# Mutating a nanobody against a GNAT family acetyltransferase

The target was an acetyltransferase (GNAT) family protein from Cuneatibacter caecimuris.

Target sequence: MNVIGLITEENIIWAARIHSASWKESHKEICSEPFLERHTVDSQIQYIQKEISRGKKFYMLTDGEPVGIISVDVNLIENLYVLPEQQRKGYGTSLLRWAVSRCSGIPTLWILSTNTAARCLYEKEGFRLTGKIHPLSETLTELEMAMHTAKRRILL

Starting nanobody, numbered sequentially along the chain: QVQLQESGGGLVQAGGSLRLSCAGSGRTDGILIMAWFRQAPGKEREFVSSIDWDRGSTVYRDSVKGRFTIARDNAANAVYLQMNSLKPEDTAVYYCAAYDLDSGRTYWGQGTQVTVSS

All structures and outcomes described here were computed predictions, and none was confirmed by experiment.

## Candidate 1: Asp102Trp

Asp102, in the binder's CDR3 loop, hydrogen-bonded to target His39 and rested against target Tyr47. Replacing it with tryptophan was computed to be unfavorable.

The indole lay against target Trp23, His39 and Ser43, but the bond to His39 was gone, as was one from binder Arg27 to the target's Ser43 backbone. In this setting, the added surface apparently did not repay the lost contacts.

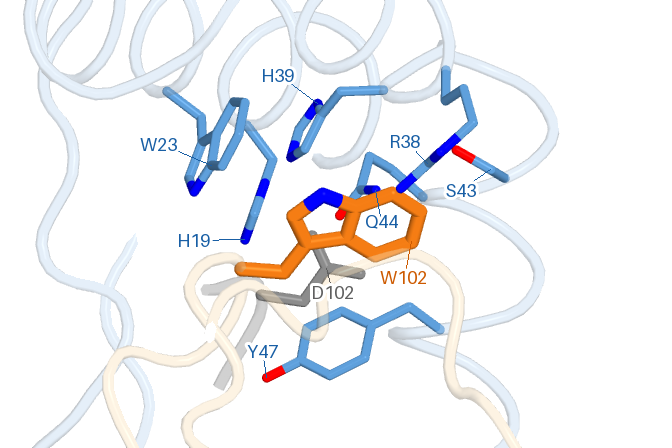
Asp102Trp, with the old side chain in gray, the new one in orange and target residues, including Trp23, His39, Ser43 and Tyr47, in blue. Dashes in these pictures mark polar contacts in a single prediction; the text counts only contacts that most of the models share.

## Candidate 2: Ser103Arg

The next CDR3 residue, Ser103, touched target Tyr47 and hydrogen-bonded to it through its own backbone. With arginine here, the design was predicted to bind worse.

Arg103 still touched Tyr47, without the hydrogen bond. Binder Arg27 lost its hold on target Ser43 and Tyr47, and binder Gln1 left target Arg54, suggesting that the long side chain disturbed its neighbors.

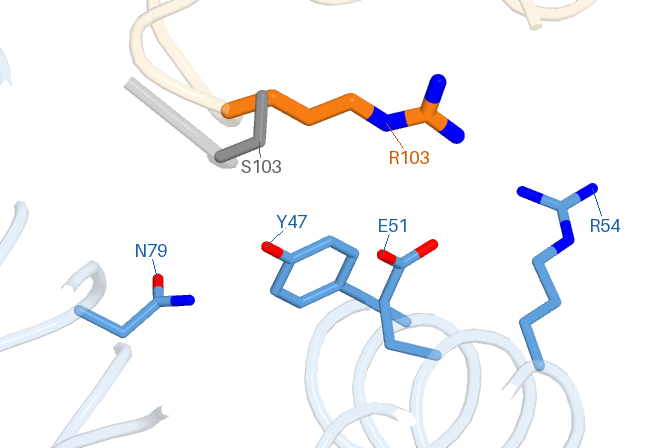
Ser103Arg beside target Tyr47, Glu51, Arg54 and Asn79.

## Candidate 3: Asp102Ser

This mutation put a small, neutral serine where binder Asp102 met target His39 and Tyr47. It came out behind in the prediction.

Serine kept a hydrogen bond to His39 and made a backbone bond to target His19. It no longer reached Tyr47, however, and binder Arg27 again let go of target Ser43. Bonding to His39 was evidently not all that this position contributed.

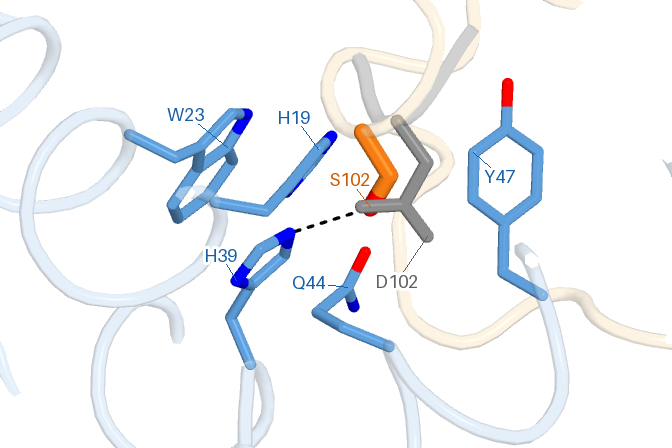
Asp102Ser among target His19, Trp23, His39 and Tyr47.

## Candidate 4: Tyr99Met

Tyr99 in CDR3 nestled against target Leu112, Leu136 and Glu142. Changing it to methionine brought a large predicted loss.

The binder could not be placed reliably on the target, so there were no new contacts to interpret. A flexible side chain may have been a poor substitute for a broad, rigid ring against the leucines.

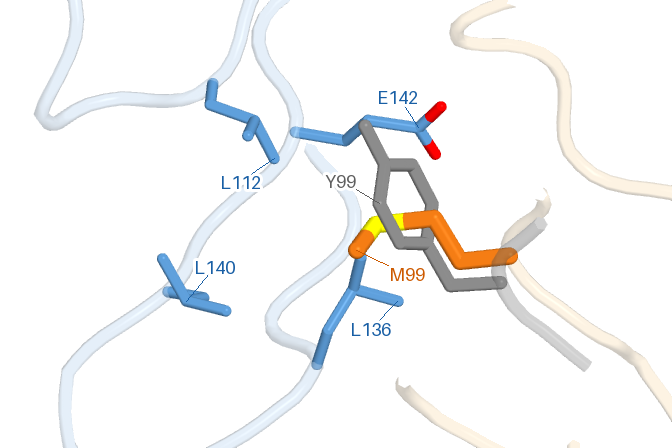
Tyr99Met with target Leu112, Leu136, Leu140 and Glu142.

## Candidate 5: Ser103Pro

Proline replaced binder Ser103, which had leaned on target Tyr47 and made a backbone hydrogen bond to it. The candidate came out ahead in the prediction and became the best design so far.

Pro103 gave up that bond but touched both Tyr47 and target Glu78, while binder Asp102 gained a hydrogen bond to target Gln44. Proline restricts the backbone and may have held CDR3 in a suitable shape. The bond from binder Arg27 to target Ser43 disappeared here too, so its absence alone was unlikely to explain the earlier losses.

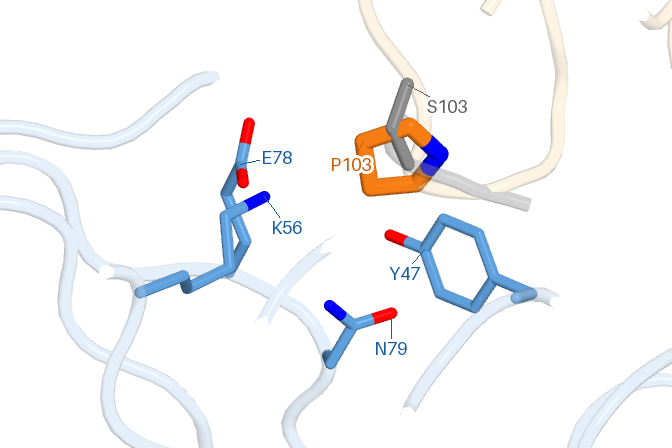
Ser103Pro near target Tyr47, Lys56, Glu78 and Asn79.

## Candidate 6: Met34Arg

Met34 in CDR1 had no lasting contact with the target. Mutating it to arginine, with Pro103 in place, was computed to be favorable, and both mutations were carried forward.

Arg34 made no steady contact either. Elsewhere, binder Thr106 gained a backbone hydrogen bond to target Glu142, and binder Arg55 lost one to the backbone of target Cys31. The effect was presumably indirect, and the contacts did not clearly explain it.

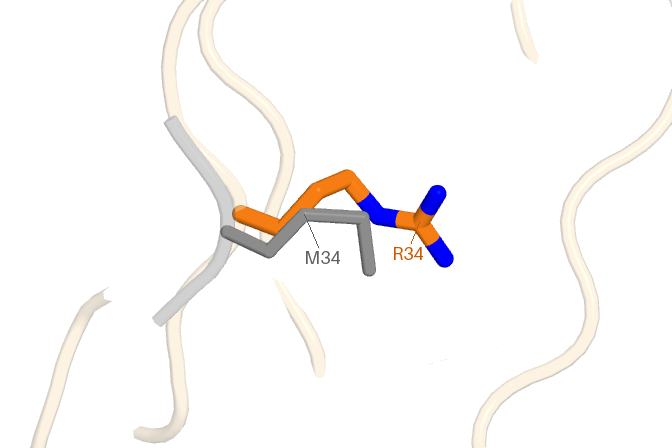
Met34Arg, with no target residue near enough to be drawn.

## Candidate 7: Tyr99Met

Methionine was tried at binder position 99 in the design carrying Arg34 and Pro103, where tyrosine still met target Leu112, Leu136 and Glu142. The result was predicted to bind far worse.

Met99 touched target His134 and Leu136, and the binder shifted on the target. New contacts formed, but binder Phe37 left target Pro135, and hydrogen bonds from binder Leu101 to target Trp23 and from binder Asp102 to target His39 broke. Such scattered changes suggested that Tyr99 helped position the whole nanobody.

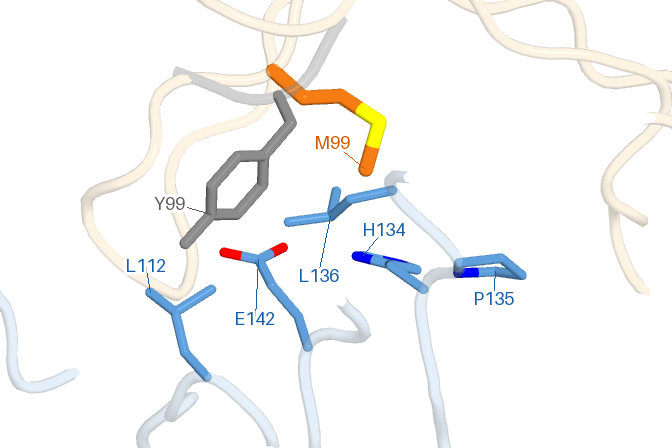
Tyr99Met with target Leu112, His134, Pro135, Leu136 and Glu142.

## Candidate 8: Arg55Asp

In the best design so far, Arg55 of CDR2 hydrogen-bonded to the backbone of target Ile30 and lay against target Cys31. Reversing its charge with aspartate gave a predicted loss.

Asp55 had no stable partner on the target. Arginine can reach out and donate a hydrogen bond to a backbone carbonyl, whereas aspartate probably lacked both the length and the donor group for this site.

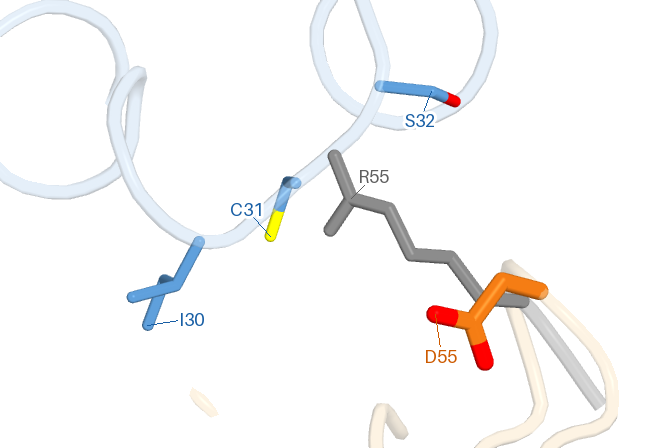
Arg55Asp beside target Ile30, Cys31 and Ser32.

## Candidate 9: Ser50Tyr

Ser50 in CDR2 formed a hydrogen bond with the backbone of target Leu136. Tyrosine in its place was computed to be strongly unfavorable.

The prediction yielded no trustworthy arrangement of the complex. A plausible reason was crowding, since a gap that serine can bridge may leave little room for an aromatic ring.

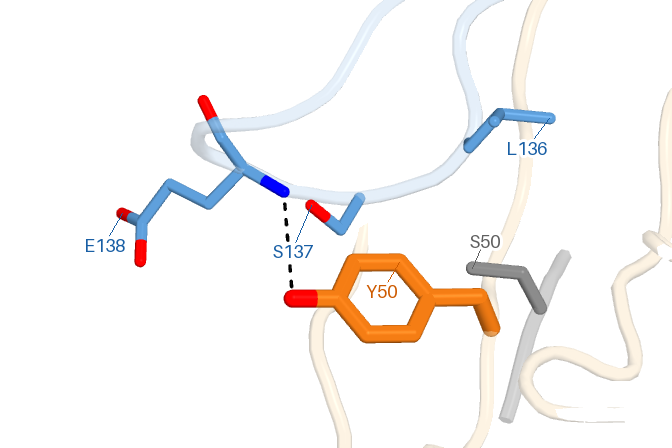
Ser50Tyr with target Leu136, Ser137 and Glu138.

## Candidate 10: Pro103Val

Binder Pro103, whose contact in the best design so far was target Glu78, was changed to valine. This candidate fell far behind in the prediction.

Val103 touched target Tyr47 instead. Binder Arg55 regained its bond to target Cys31, while the backbone of binder Thr106 lost its bond to target Glu142. Valine is nonpolar and close to proline in size, so the missing ring constraint was a likely cause.

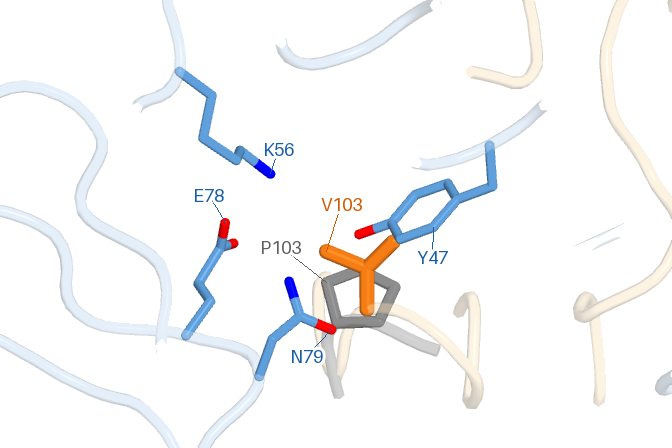
Pro103Val near target Tyr47, Lys56, Glu78 and Asn79.

## Candidate 11: Pro103Ile

Isoleucine offered a larger nonpolar side chain where binder Pro103 sat against target Glu78. The outcome was a large predicted loss.

Like valine, it contacted target Tyr47 in place of Glu78, this time with no contact changes elsewhere. Taken with serine, arginine and valine, it suggested that backbone shape mattered more here than hydrophobic bulk.

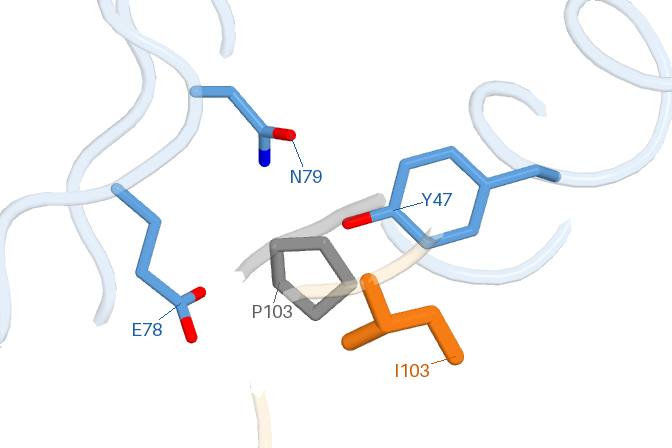
Pro103Ile near target Tyr47, Glu78 and Asn79.

## Candidate 12: Ser50His

Histidine, which can also form hydrogen bonds, replaced binder Ser50 at its link to the target's Leu136 backbone. The design was predicted to bind much worse.

As with tyrosine, no dependable binding position emerged. A polar group apparently could not stand in for the serine hydroxyl when carried on a bulky ring.

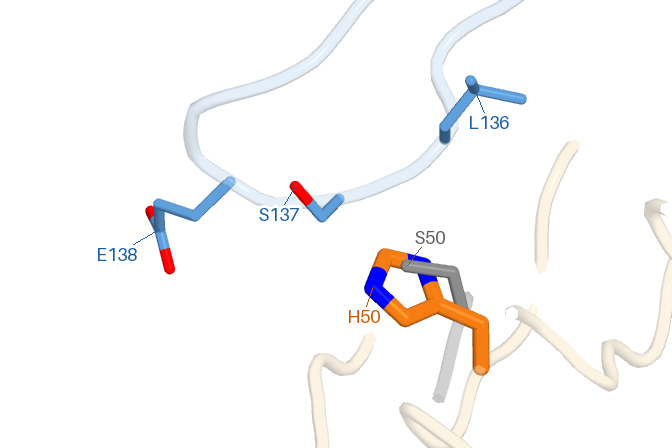
Ser50His with target Leu136, Ser137 and Glu138.

## Candidate 13: Ser50Ala

Alanine removed only the hydroxyl of binder Ser50, the group bonded to the backbone of target Leu136. This was computed to be highly unfavorable.

Ala50 only grazed Leu136. Binder Pro103 picked up target Tyr47, and binder Thr106 lost its backbone bond to target Glu142. Crowding could not explain a loss with alanine, so the three substitutions together implied a need for both small size and a well-placed hydrogen bond.

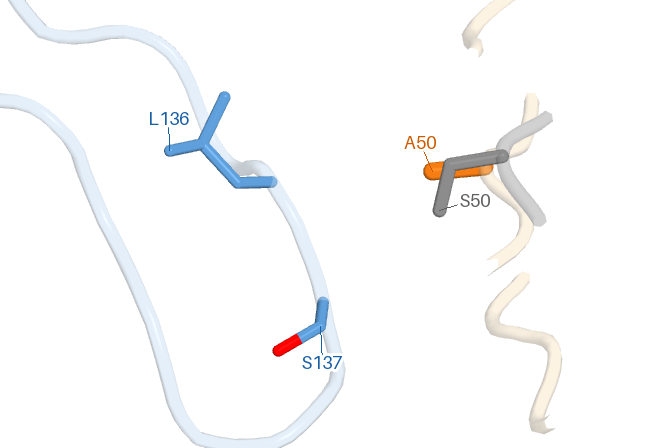
Ser50Ala beside target Leu136 and Ser137.

## Candidate 14: Arg105Tyr

Arg105 in CDR3 lay along target Leu76 and formed a salt bridge with target Glu78. The tyrosine variant came out far behind in the prediction.

Tyr105 preserved the Leu76 contact but could not make the salt bridge. Again binder Pro103 gained target Tyr47 and binder Thr106 lost its backbone bond. The acidic target surface here probably called for a positive charge.

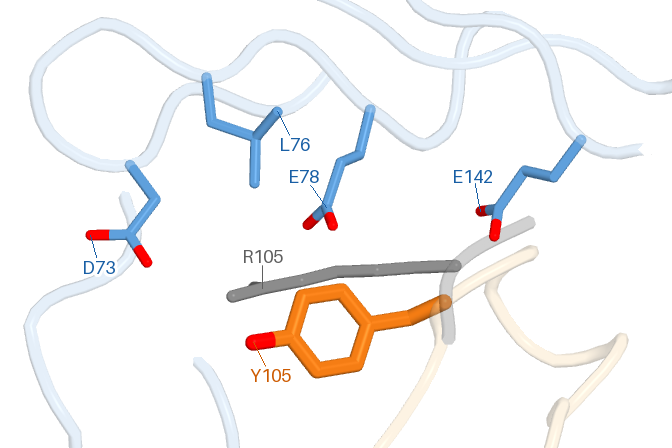
Arg105Tyr among target Asp73, Leu76, Glu78 and Glu142.

## Candidate 15: Arg27Glu

Arg27 in CDR1 rested on target Tyr47. Switching it to glutamate produced a large predicted loss.

Glu27 formed a salt bridge with target Lys50 but abandoned Tyr47. Binder Asp102 also lost a hydrogen bond to target Trp23, and binder Thr106 its backbone bond to target Glu142. The new charge pair seemed to be worth less than the contacts it displaced.

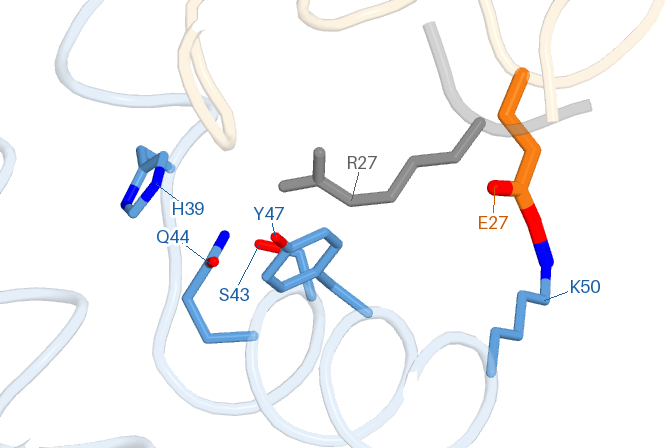
Arg27Glu with target Ser43, Gln44, Tyr47 and Lys50.

## Candidate 16: Asp102Trp

In the design carrying Arg34 and Pro103, binder Asp102 touched target His19, Trp23, His39 and Tyr47, with hydrogen bonds to Trp23 and His39. Replacing it with tryptophan gave a predicted gain, and the mutation was kept.

Trp102 lay against target Trp23, His39 and Ser43, as in candidate 1, but now also reached Gln44 and Tyr47. Binder Gln1 met target Arg54, and the backbone of binder Asp29 bonded to target Arg38. Binder Pro103 traded target Glu78 for Tyr47, and binder Thr106 lost its backbone bond, so neither change was necessarily harmful.

The same mutation had been unfavorable in the starting design. Neighboring Pro103 may have helped seat the indole, but no variant separated its influence on tryptophan from that of Arg34.

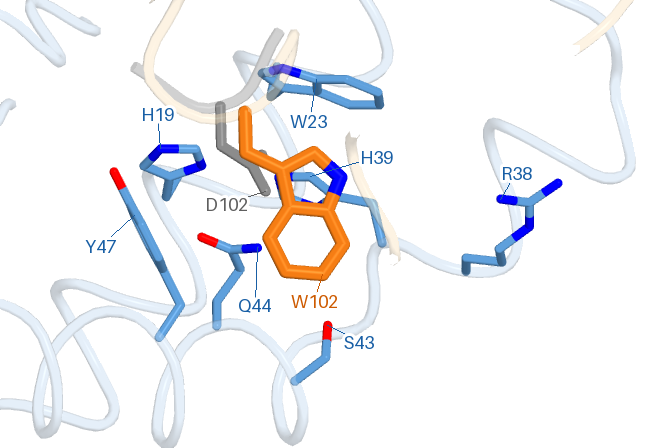
Asp102Trp among target Trp23, Arg38, His39, Ser43, Gln44 and Tyr47.

## Met34Arg, Asp102Trp and Ser103Pro together

The best design overall carried these three mutations. It was predicted to bind far better than the starting nanobody, and its interface was modeled with confidence.

Final sequence: QVQLQESGGGLVQAGGSLRLSCAGSGRTDGILIRAWFRQAPGKEREFVSSIDWDRGSTVYRDSVKGRFTIARDNAANAVYLQMNSLKPEDTAVYYCAAYDLWPGRTYWGQGTQVTVSS

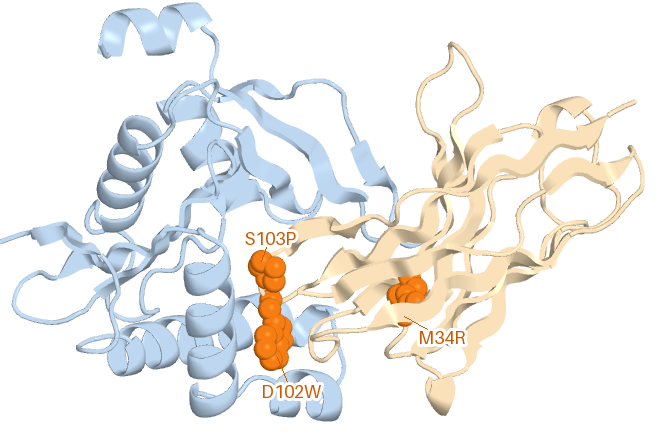
The whole final complex, with the target in pale blue, the binder in pale orange and the side chains of Met34Arg, Asp102Trp and Ser103Pro as orange spheres.

## What the target wanted from a binder

The predictions favored keeping the binder's grip around target Leu136, with an aromatic tyrosine at position 99 and a small, hydrogen-bonding serine at 50. They also favored binder arginines at 105, facing target Asp73 and Glu78, at 27 against target Tyr47, and at 55, reaching the backbone of target Ile30.

Within CDR3, the preference was for a rigid proline at 103 and a broad tryptophan at 102, spread across the target's helical surface from Trp23 to Tyr47. Tryptophan helped only in the design that already held Pro103 and Arg34, the latter favored despite making no steady contact. A rejected mutation could therefore merit another try once its surroundings had changed.

The changes to avoid, according to the predictions, were enlarging binder Ser50 or removing its hydroxyl, putting methionine at 99, exchanging Pro103 for a branched side chain, trading the charge at 105 for tyrosine, and placing acidic residues at 27 or 55.